Researcher: The target is a histidine kinase from a Planctomycetota bacterium, possibly a single domain of it.

Target sequence: MIRVSHIIANRARPFILDATMSIAEASRFLRKHHVGGAPVTADGRLVGFCSERDIVYRLVGDGRDPDKTVVAEIMSTNVITASPGETALECEDKMREAHVRHLPILEDGEVVACISLRNVLKSELAEYKLEVDCLTDYIRGA

Starting minibinder sequence: DEEERRRRDERIESILAIIRKFVKRLRRLIANGGSDDDIFRVIRMLRALFELAEEEFEADRDN

Modeller: All structures and binding outcomes here are computed, not measured.

Researcher: How does Arg5→Gln/Arg6→Phe/Arg47→Asn in the binder affect the bound state?

Modeller: Its predicted stability is about the same, so the starting design remains the incumbent. On the binder's second helix, Arg47 forms a salt bridge with target Asp133 and a hydrogen bond to Thr136, whereas Asn only grazes Val132. On the first helix, Gln5 removes a like charge near target Arg118, and position 6 stays peripheral. Gains and losses may cancel.

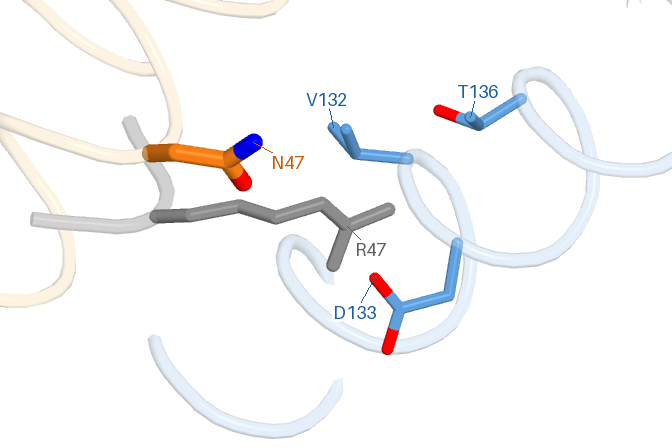
Arg47→Asn near target Val132, Asp133 and Thr136, with the old side chain gray, the new one orange and target residues blue. In every panel, a dashed line is a polar contact in that particular model; the text goes by what most predictions agree on, which may be fewer bonds.

Researcher: Could Ile12→Val/Ile39→Arg weaken the interaction?

Modeller: Unlikely; it is predicted to strengthen it, and this becomes the incumbent. Val12, on the first helix, keeps the contact with target Leu121. On the second, Arg39 rests against target Ile139, which Ile39 hardly reached. Binder Ile30 and Ile43 also gain contacts with target Tyr138 and Thr136. The helices may seat better, though neither mutation can be credited alone.

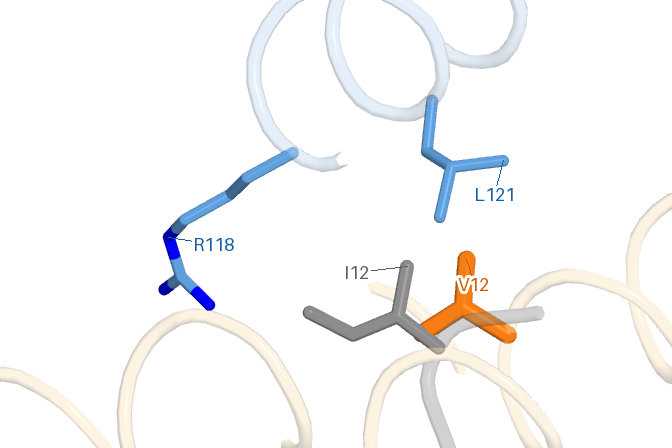
Ile12→Val with target Arg118 and Leu121.

Researcher: Does Asp9→Asn/Glu13→Gly make the binder stick better?

Modeller: No, predicted binding stays roughly where it was, and the incumbent stands. Asn9 still meets target Leu117 and Leu121 but loses the salt bridge to Arg101. Gly13 gives up a bridge to target Arg96 and packing against Leu121. It also removes an acid near target Glu92, which may compensate.

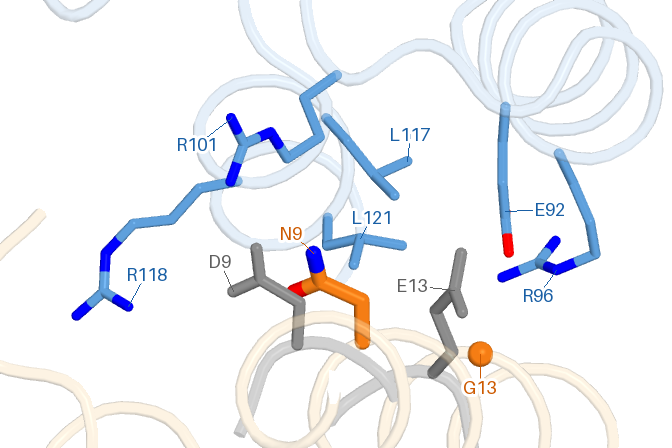
Asp9→Asn/Glu13→Gly with target Glu92, Arg96, Arg101, Leu117, Arg118 and Leu121.

Researcher: Does Glu13→Asp/Leu16→Lys/Ile30→Thr weaken the interaction?

Modeller: Yes, severely in the prediction, so it is dropped. Leu16 lies against target Leu121, Glu124, Leu125 and Tyr128. Lys loses Tyr128 and pairs with Glu92 and Glu124, while binder Arg20 loses its bridges to those same acids. Asp13 keeps the repulsion from target Glu92 without reaching Arg96, and Thr30 gives up most of the packing against target Leu135, Tyr138 and Ile139. Polar groups in hydrophobic patches are a plausible cause.

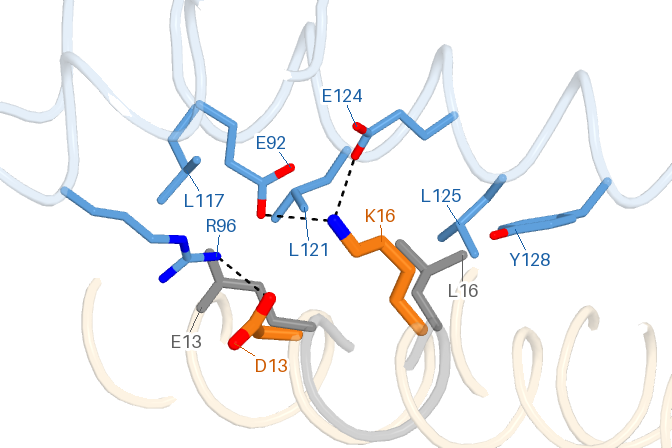
Leu16→Lys/Glu13→Asp with target residues including Glu92, Leu121, Glu124, Leu125 and Tyr128.

Researcher: Which way does affinity move with Ile30→Val/Asp36→Glu?

Modeller: Predicted affinity stays put, as does the incumbent. Val30 still nestles against target Leu135, Tyr138 and Ile139, so a smaller hydrophobic side chain seems sufficient. Binder Asp36 only brushes target Ile139, and Glu makes no lasting contact.

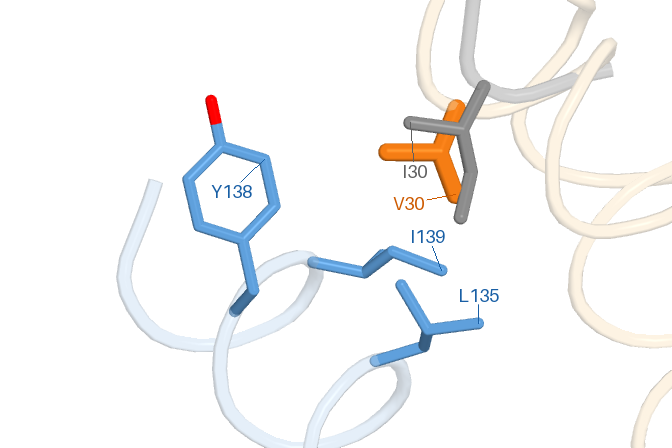
Ile30→Val with target Leu135, Tyr138 and Ile139.

Researcher: Is Ala53→Leu bad news for binding?

Modeller: Yes, predicted binding suffers, and Ala stays. Both side chains reach target Leu125 from the second helix. With Leu, however, binder Leu16 loses its own contact with Leu125, Asp9 loses target Leu121, and Arg20 loses a hydrogen bond to target Tyr128. The extra bulk probably crowds an already filled spot.

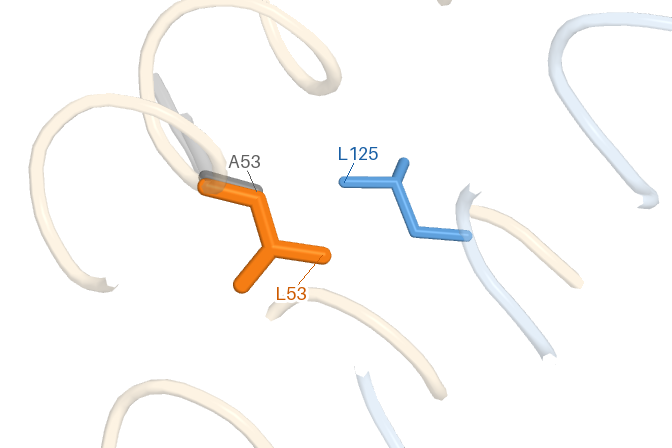
Ala53→Leu with target Leu125.

Researcher: What does Glu58→Asp do to the bound state?

Modeller: The modelled complex is about as stable, so the incumbent is kept. Late in the second helix, Glu58 only skims target Arg118 and the shorter Asp has no persistent partner, so there seems little to lose.

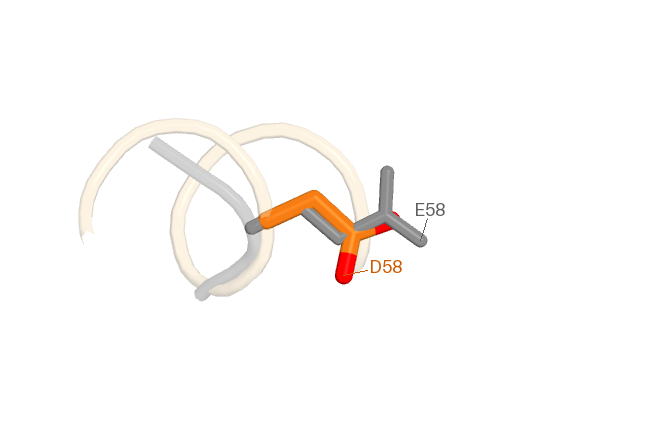
Glu58→Asp, with no target residue close enough to be drawn.

Researcher: Could Ile19→Glu/Glu54→Tyr/Phe57→Tyr weaken binding?

Modeller: Yes, it is predicted to weaken it greatly, and it is discarded. In the incumbent, Ile19 leans on target Tyr128, Glu54 pairs with target Lys129, and Phe57 covers target Arg118, Leu121, Lys122 and Leu125. The mutant cannot be placed reliably on the target, so its contacts are unknown. A charge at hydrophobic position 19 or the lost salt bridge could contribute.

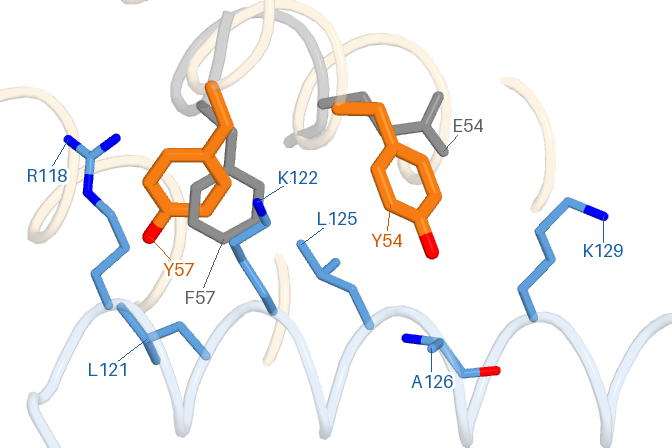
Phe57→Tyr/Glu54→Tyr with target residues including Arg118, Leu121, Lys122, Leu125 and Lys129.

Researcher: Does Val12→Phe give a better grip?

Modeller: No, it makes predicted binding worse, so Val stays. The ring reaches target Leu125 as well as Leu121, but binder Asp9 loses Leu121 and Arg20 loses its hydrogen bond to target Tyr128. As at position 53, a bulky side chain seems to gain its place at the expense of other contacts.

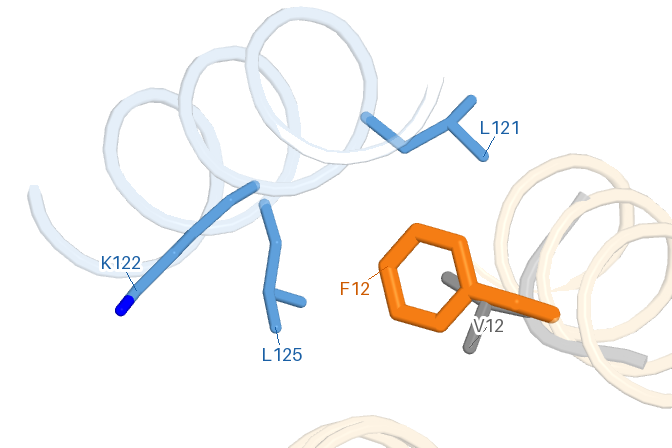
Val12→Phe with target Leu121, Lys122 and Leu125.

Researcher: Does Asp9→Asn/Phe40→Leu/Glu54→Lys loosen the interaction?

Modeller: Yes, the modelled interaction is weaker, and the incumbent holds. Asn9 loses target Arg101 and Leu121. Leu40 scarcely reaches target Ile139, whereas Phe lies against both Ile139 and Arg140. Lys54 forfeits the salt bridge to target Lys129. Asn9 was tolerated in another combination, which casts suspicion on the other mutations without proving either responsible.

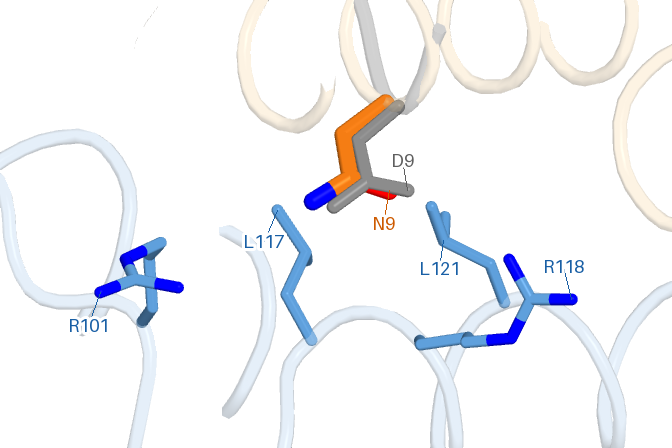
Asp9→Asn with target Arg101, Leu117, Arg118 and Leu121.

Researcher: Where does affinity go with Asp60→Lys?

Modeller: Essentially nowhere in the prediction, so Asp is retained. Asp60, in the binder's tail, forms a salt bridge with target Arg118, and Lys has no stable contact. An exposed ion pair on a loop may be worth little, because water competes for both charges.

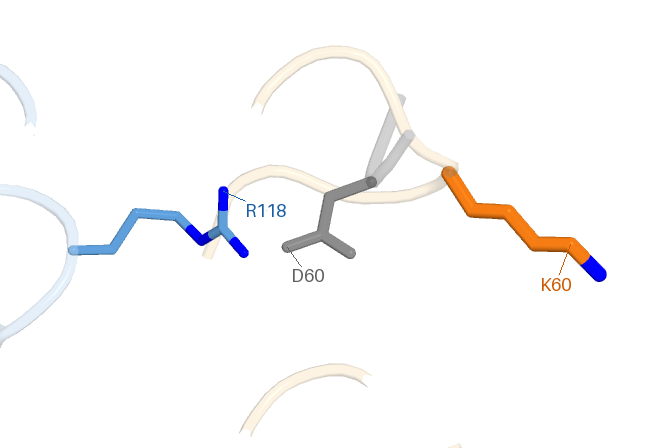
Asp60→Lys with target Arg118.

Researcher: Does Arg6→Asp/Phe57→Asp spell trouble for binding?

Modeller: No, the prediction is neutral, and the incumbent remains. Asp57 gives up the ring's contacts with target Arg118, Leu121 and Leu125 but forms a salt bridge with Lys122. Asp6 forms one with target Arg101, which Arg6 only grazed. Acids suit these basic residues and may offset the lost packing.

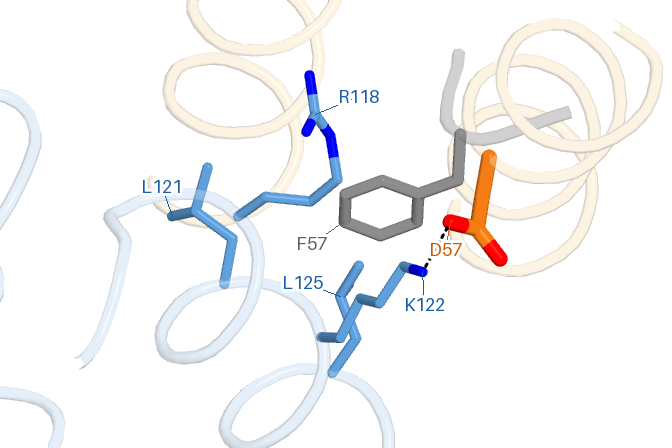
Phe57→Asp with target Arg118, Leu121, Lys122 and Leu125.

Researcher: How does the bound state respond to Arg5→Gln/Lys21→Phe/Arg39→Lys?

Modeller: Its computed stability hardly changes, and nothing carries forward. Position 5 stays at the fringe near target Arg101, and position 21 has no regular target contact either way. Lys39 meets target Ile139 as Arg does, so either long basic side chain appears to serve.

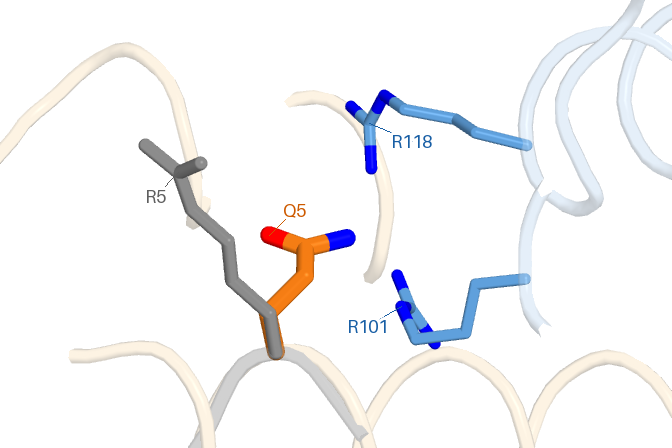
Arg5→Gln with target Arg101 and Arg118.

Researcher: Could Arg8→Ala/Phe57→Leu/Asp60→Asn weaken the complex?

Modeller: Unlikely; predicted binding is similar, so the incumbent stays. Leu57 keeps target Arg118 and Lys122 but loses Leu121 and Leu125. Asn60 trades the salt bridge with Arg118 for a backbone hydrogen bond, and position 8 remains marginal. Despite its broad contacts, the ring at 57 looks replaceable.

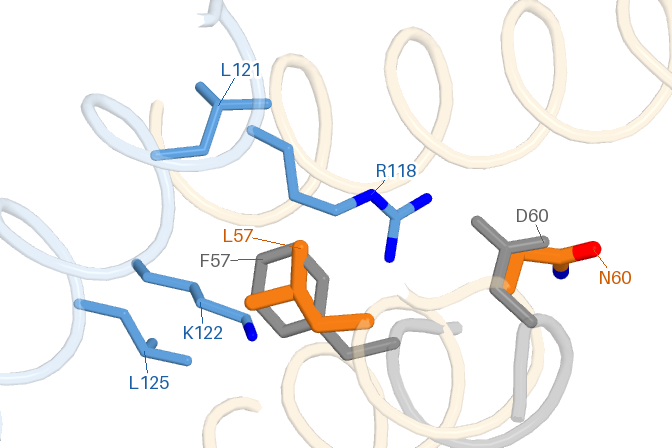
Phe57→Leu/Asp60→Asn with target Arg118, Leu121, Lys122 and Leu125.

Researcher: Does Val23→Leu help the binder stick?

Modeller: Yes, it improves predicted binding and becomes the incumbent. Val23, on the first helix, falls just short of packing against target Tyr128 and Glu131, and Leu reaches both. Binder Arg20 and Leu46 also gain contacts with target Leu89 and Val132. This lone mutation appears to fill a real gap.

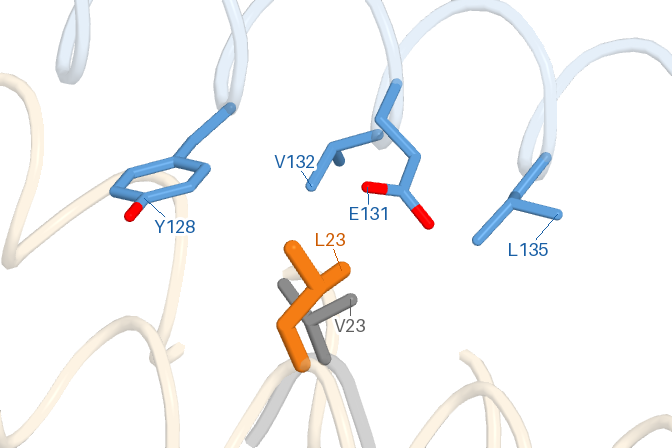
Val23→Leu with target Tyr128, Glu131, Val132 and Leu135.

Researcher: Does Glu13→Ala/Leu16→Gln/Ile30→Tyr weaken the interaction?

Modeller: Yes, it is predicted to, and it is set aside. Ala13 loses most contact with target Glu92 and Leu121. Gln16 hydrogen-bonds to target Glu124 and the Leu121 backbone, while Tyr30 keeps its hydrophobic neighbours and bonds to the target's Leu135 backbone. Binder Ile43 loses target Thr136. The new bonds may not repay the cost of burying polar groups.

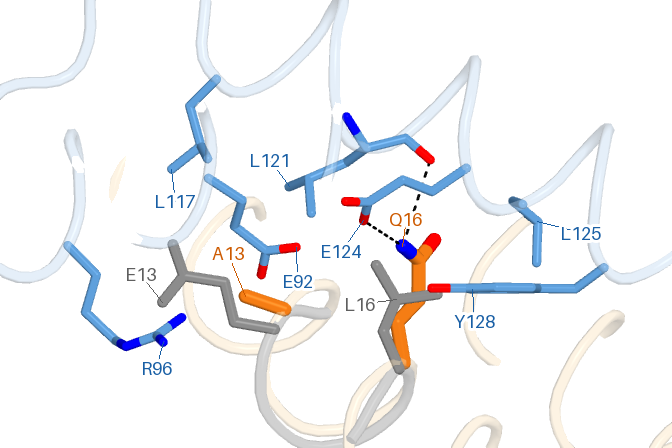
Leu16→Gln/Glu13→Ala with target residues including Glu92, Leu121, Glu124, Leu125 and Tyr128.

Researcher: In which direction does Arg5→Gln/Ile43→Val shift affinity?

Modeller: Neither, by the prediction, so the incumbent continues. Gln5 is again peripheral. Val43, on the second helix, only brushes target Thr136 where Ile sits against it, suggesting that this contact is a minor one.

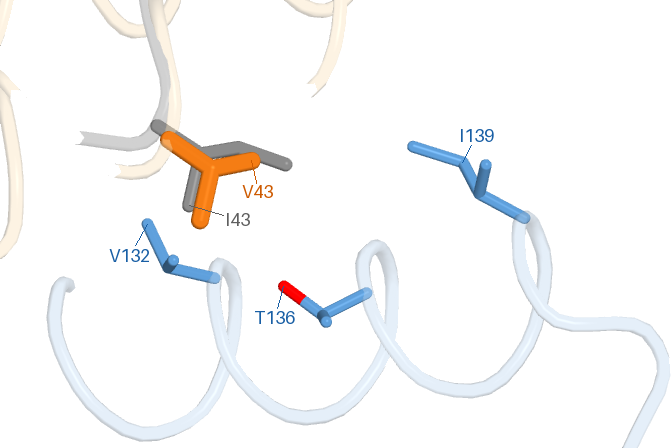
Ile43→Val with target Val132, Thr136 and Ile139.

Researcher: Is Glu13→Met/Leu16→Met/Arg61→Pro bad for binding?

Modeller: No, predicted binding rises, and this is the new incumbent. Met13 removes the like charge beside target Glu92 and spreads across Glu92, Arg96, Leu117 and Leu121. Met16 lets go of Leu121 but keeps target Glu124, Leu125 and Tyr128. Position 61 makes no lasting contact before or after, though neighbouring binder Asp62 gains a salt bridge to target Arg101. Flexible, nonpolar methionines plausibly suit this mixed surface, but the credit cannot be divided.

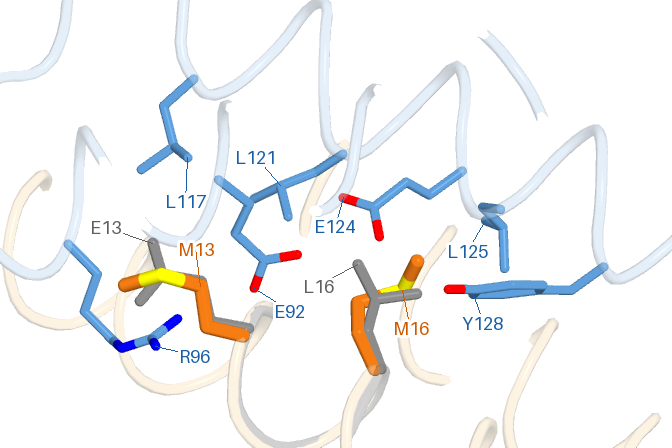
Leu16→Met/Glu13→Met with target residues including Glu92, Arg96, Leu117, Leu121, Leu125 and Tyr128.

Researcher: What is the impact of Ile30→Val on the bound state?

Modeller: It is predicted to be essentially unaltered, so Ile stays. Val keeps the contacts with target Leu135, Tyr138 and Ile139, supporting the idea that either branched hydrophobic side chain fits.

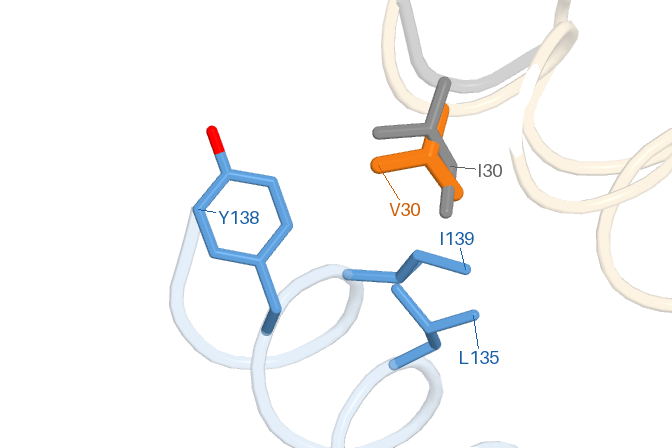
Ile30→Val with target Leu135, Tyr138 and Ile139.

Researcher: Which design is best overall?

Modeller: The one carrying Ile12→Val/Glu13→Met/Leu16→Met/Val23→Leu/Ile39→Arg/Arg61→Pro. It is predicted to bind far better than the start, with a confidently modelled interface.

Final sequence: DEEERRRRDERVMSIMAIIRKFLKRLRRLIANGGSDDDRFRVIRMLRALFELAEEEFEADPDN

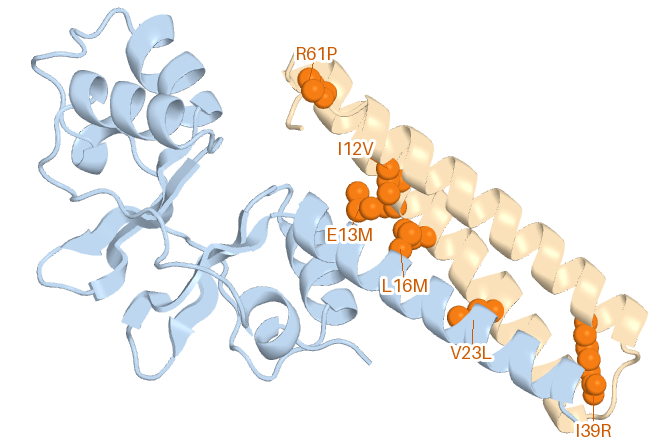
The final complex, with the target pale blue, the binder pale orange and side chains that differ from the start as orange spheres.

Researcher: What does this target want from a binder?

Modeller: The predictions favor well-fitted hydrophobic cover along the target helix from Leu117 to Ile139. That means modest side chains at binder positions 12 and 53, Met at 13 and 16, Leu at 23, and Ile or Val at 30. Binder Ile19, Leu26, Phe40 and Phe50 complete that surface, though none was varied alone, and Arg or Lys serves at 39.

Around it, the models pair binder Arg20 with target Glu92 and Glu124, Arg27 with Glu131, and Glu54 with Lys129. Binder positions 5, 57, 58 and 60 look more forgiving, although Tyr57 appeared in a badly weakened combination.

The predictions disfavor extra bulk at 12 and 53. From combined mutations only, they also argue against polar side chains at 16, 19 and 30, and against giving up Phe40 or Glu54.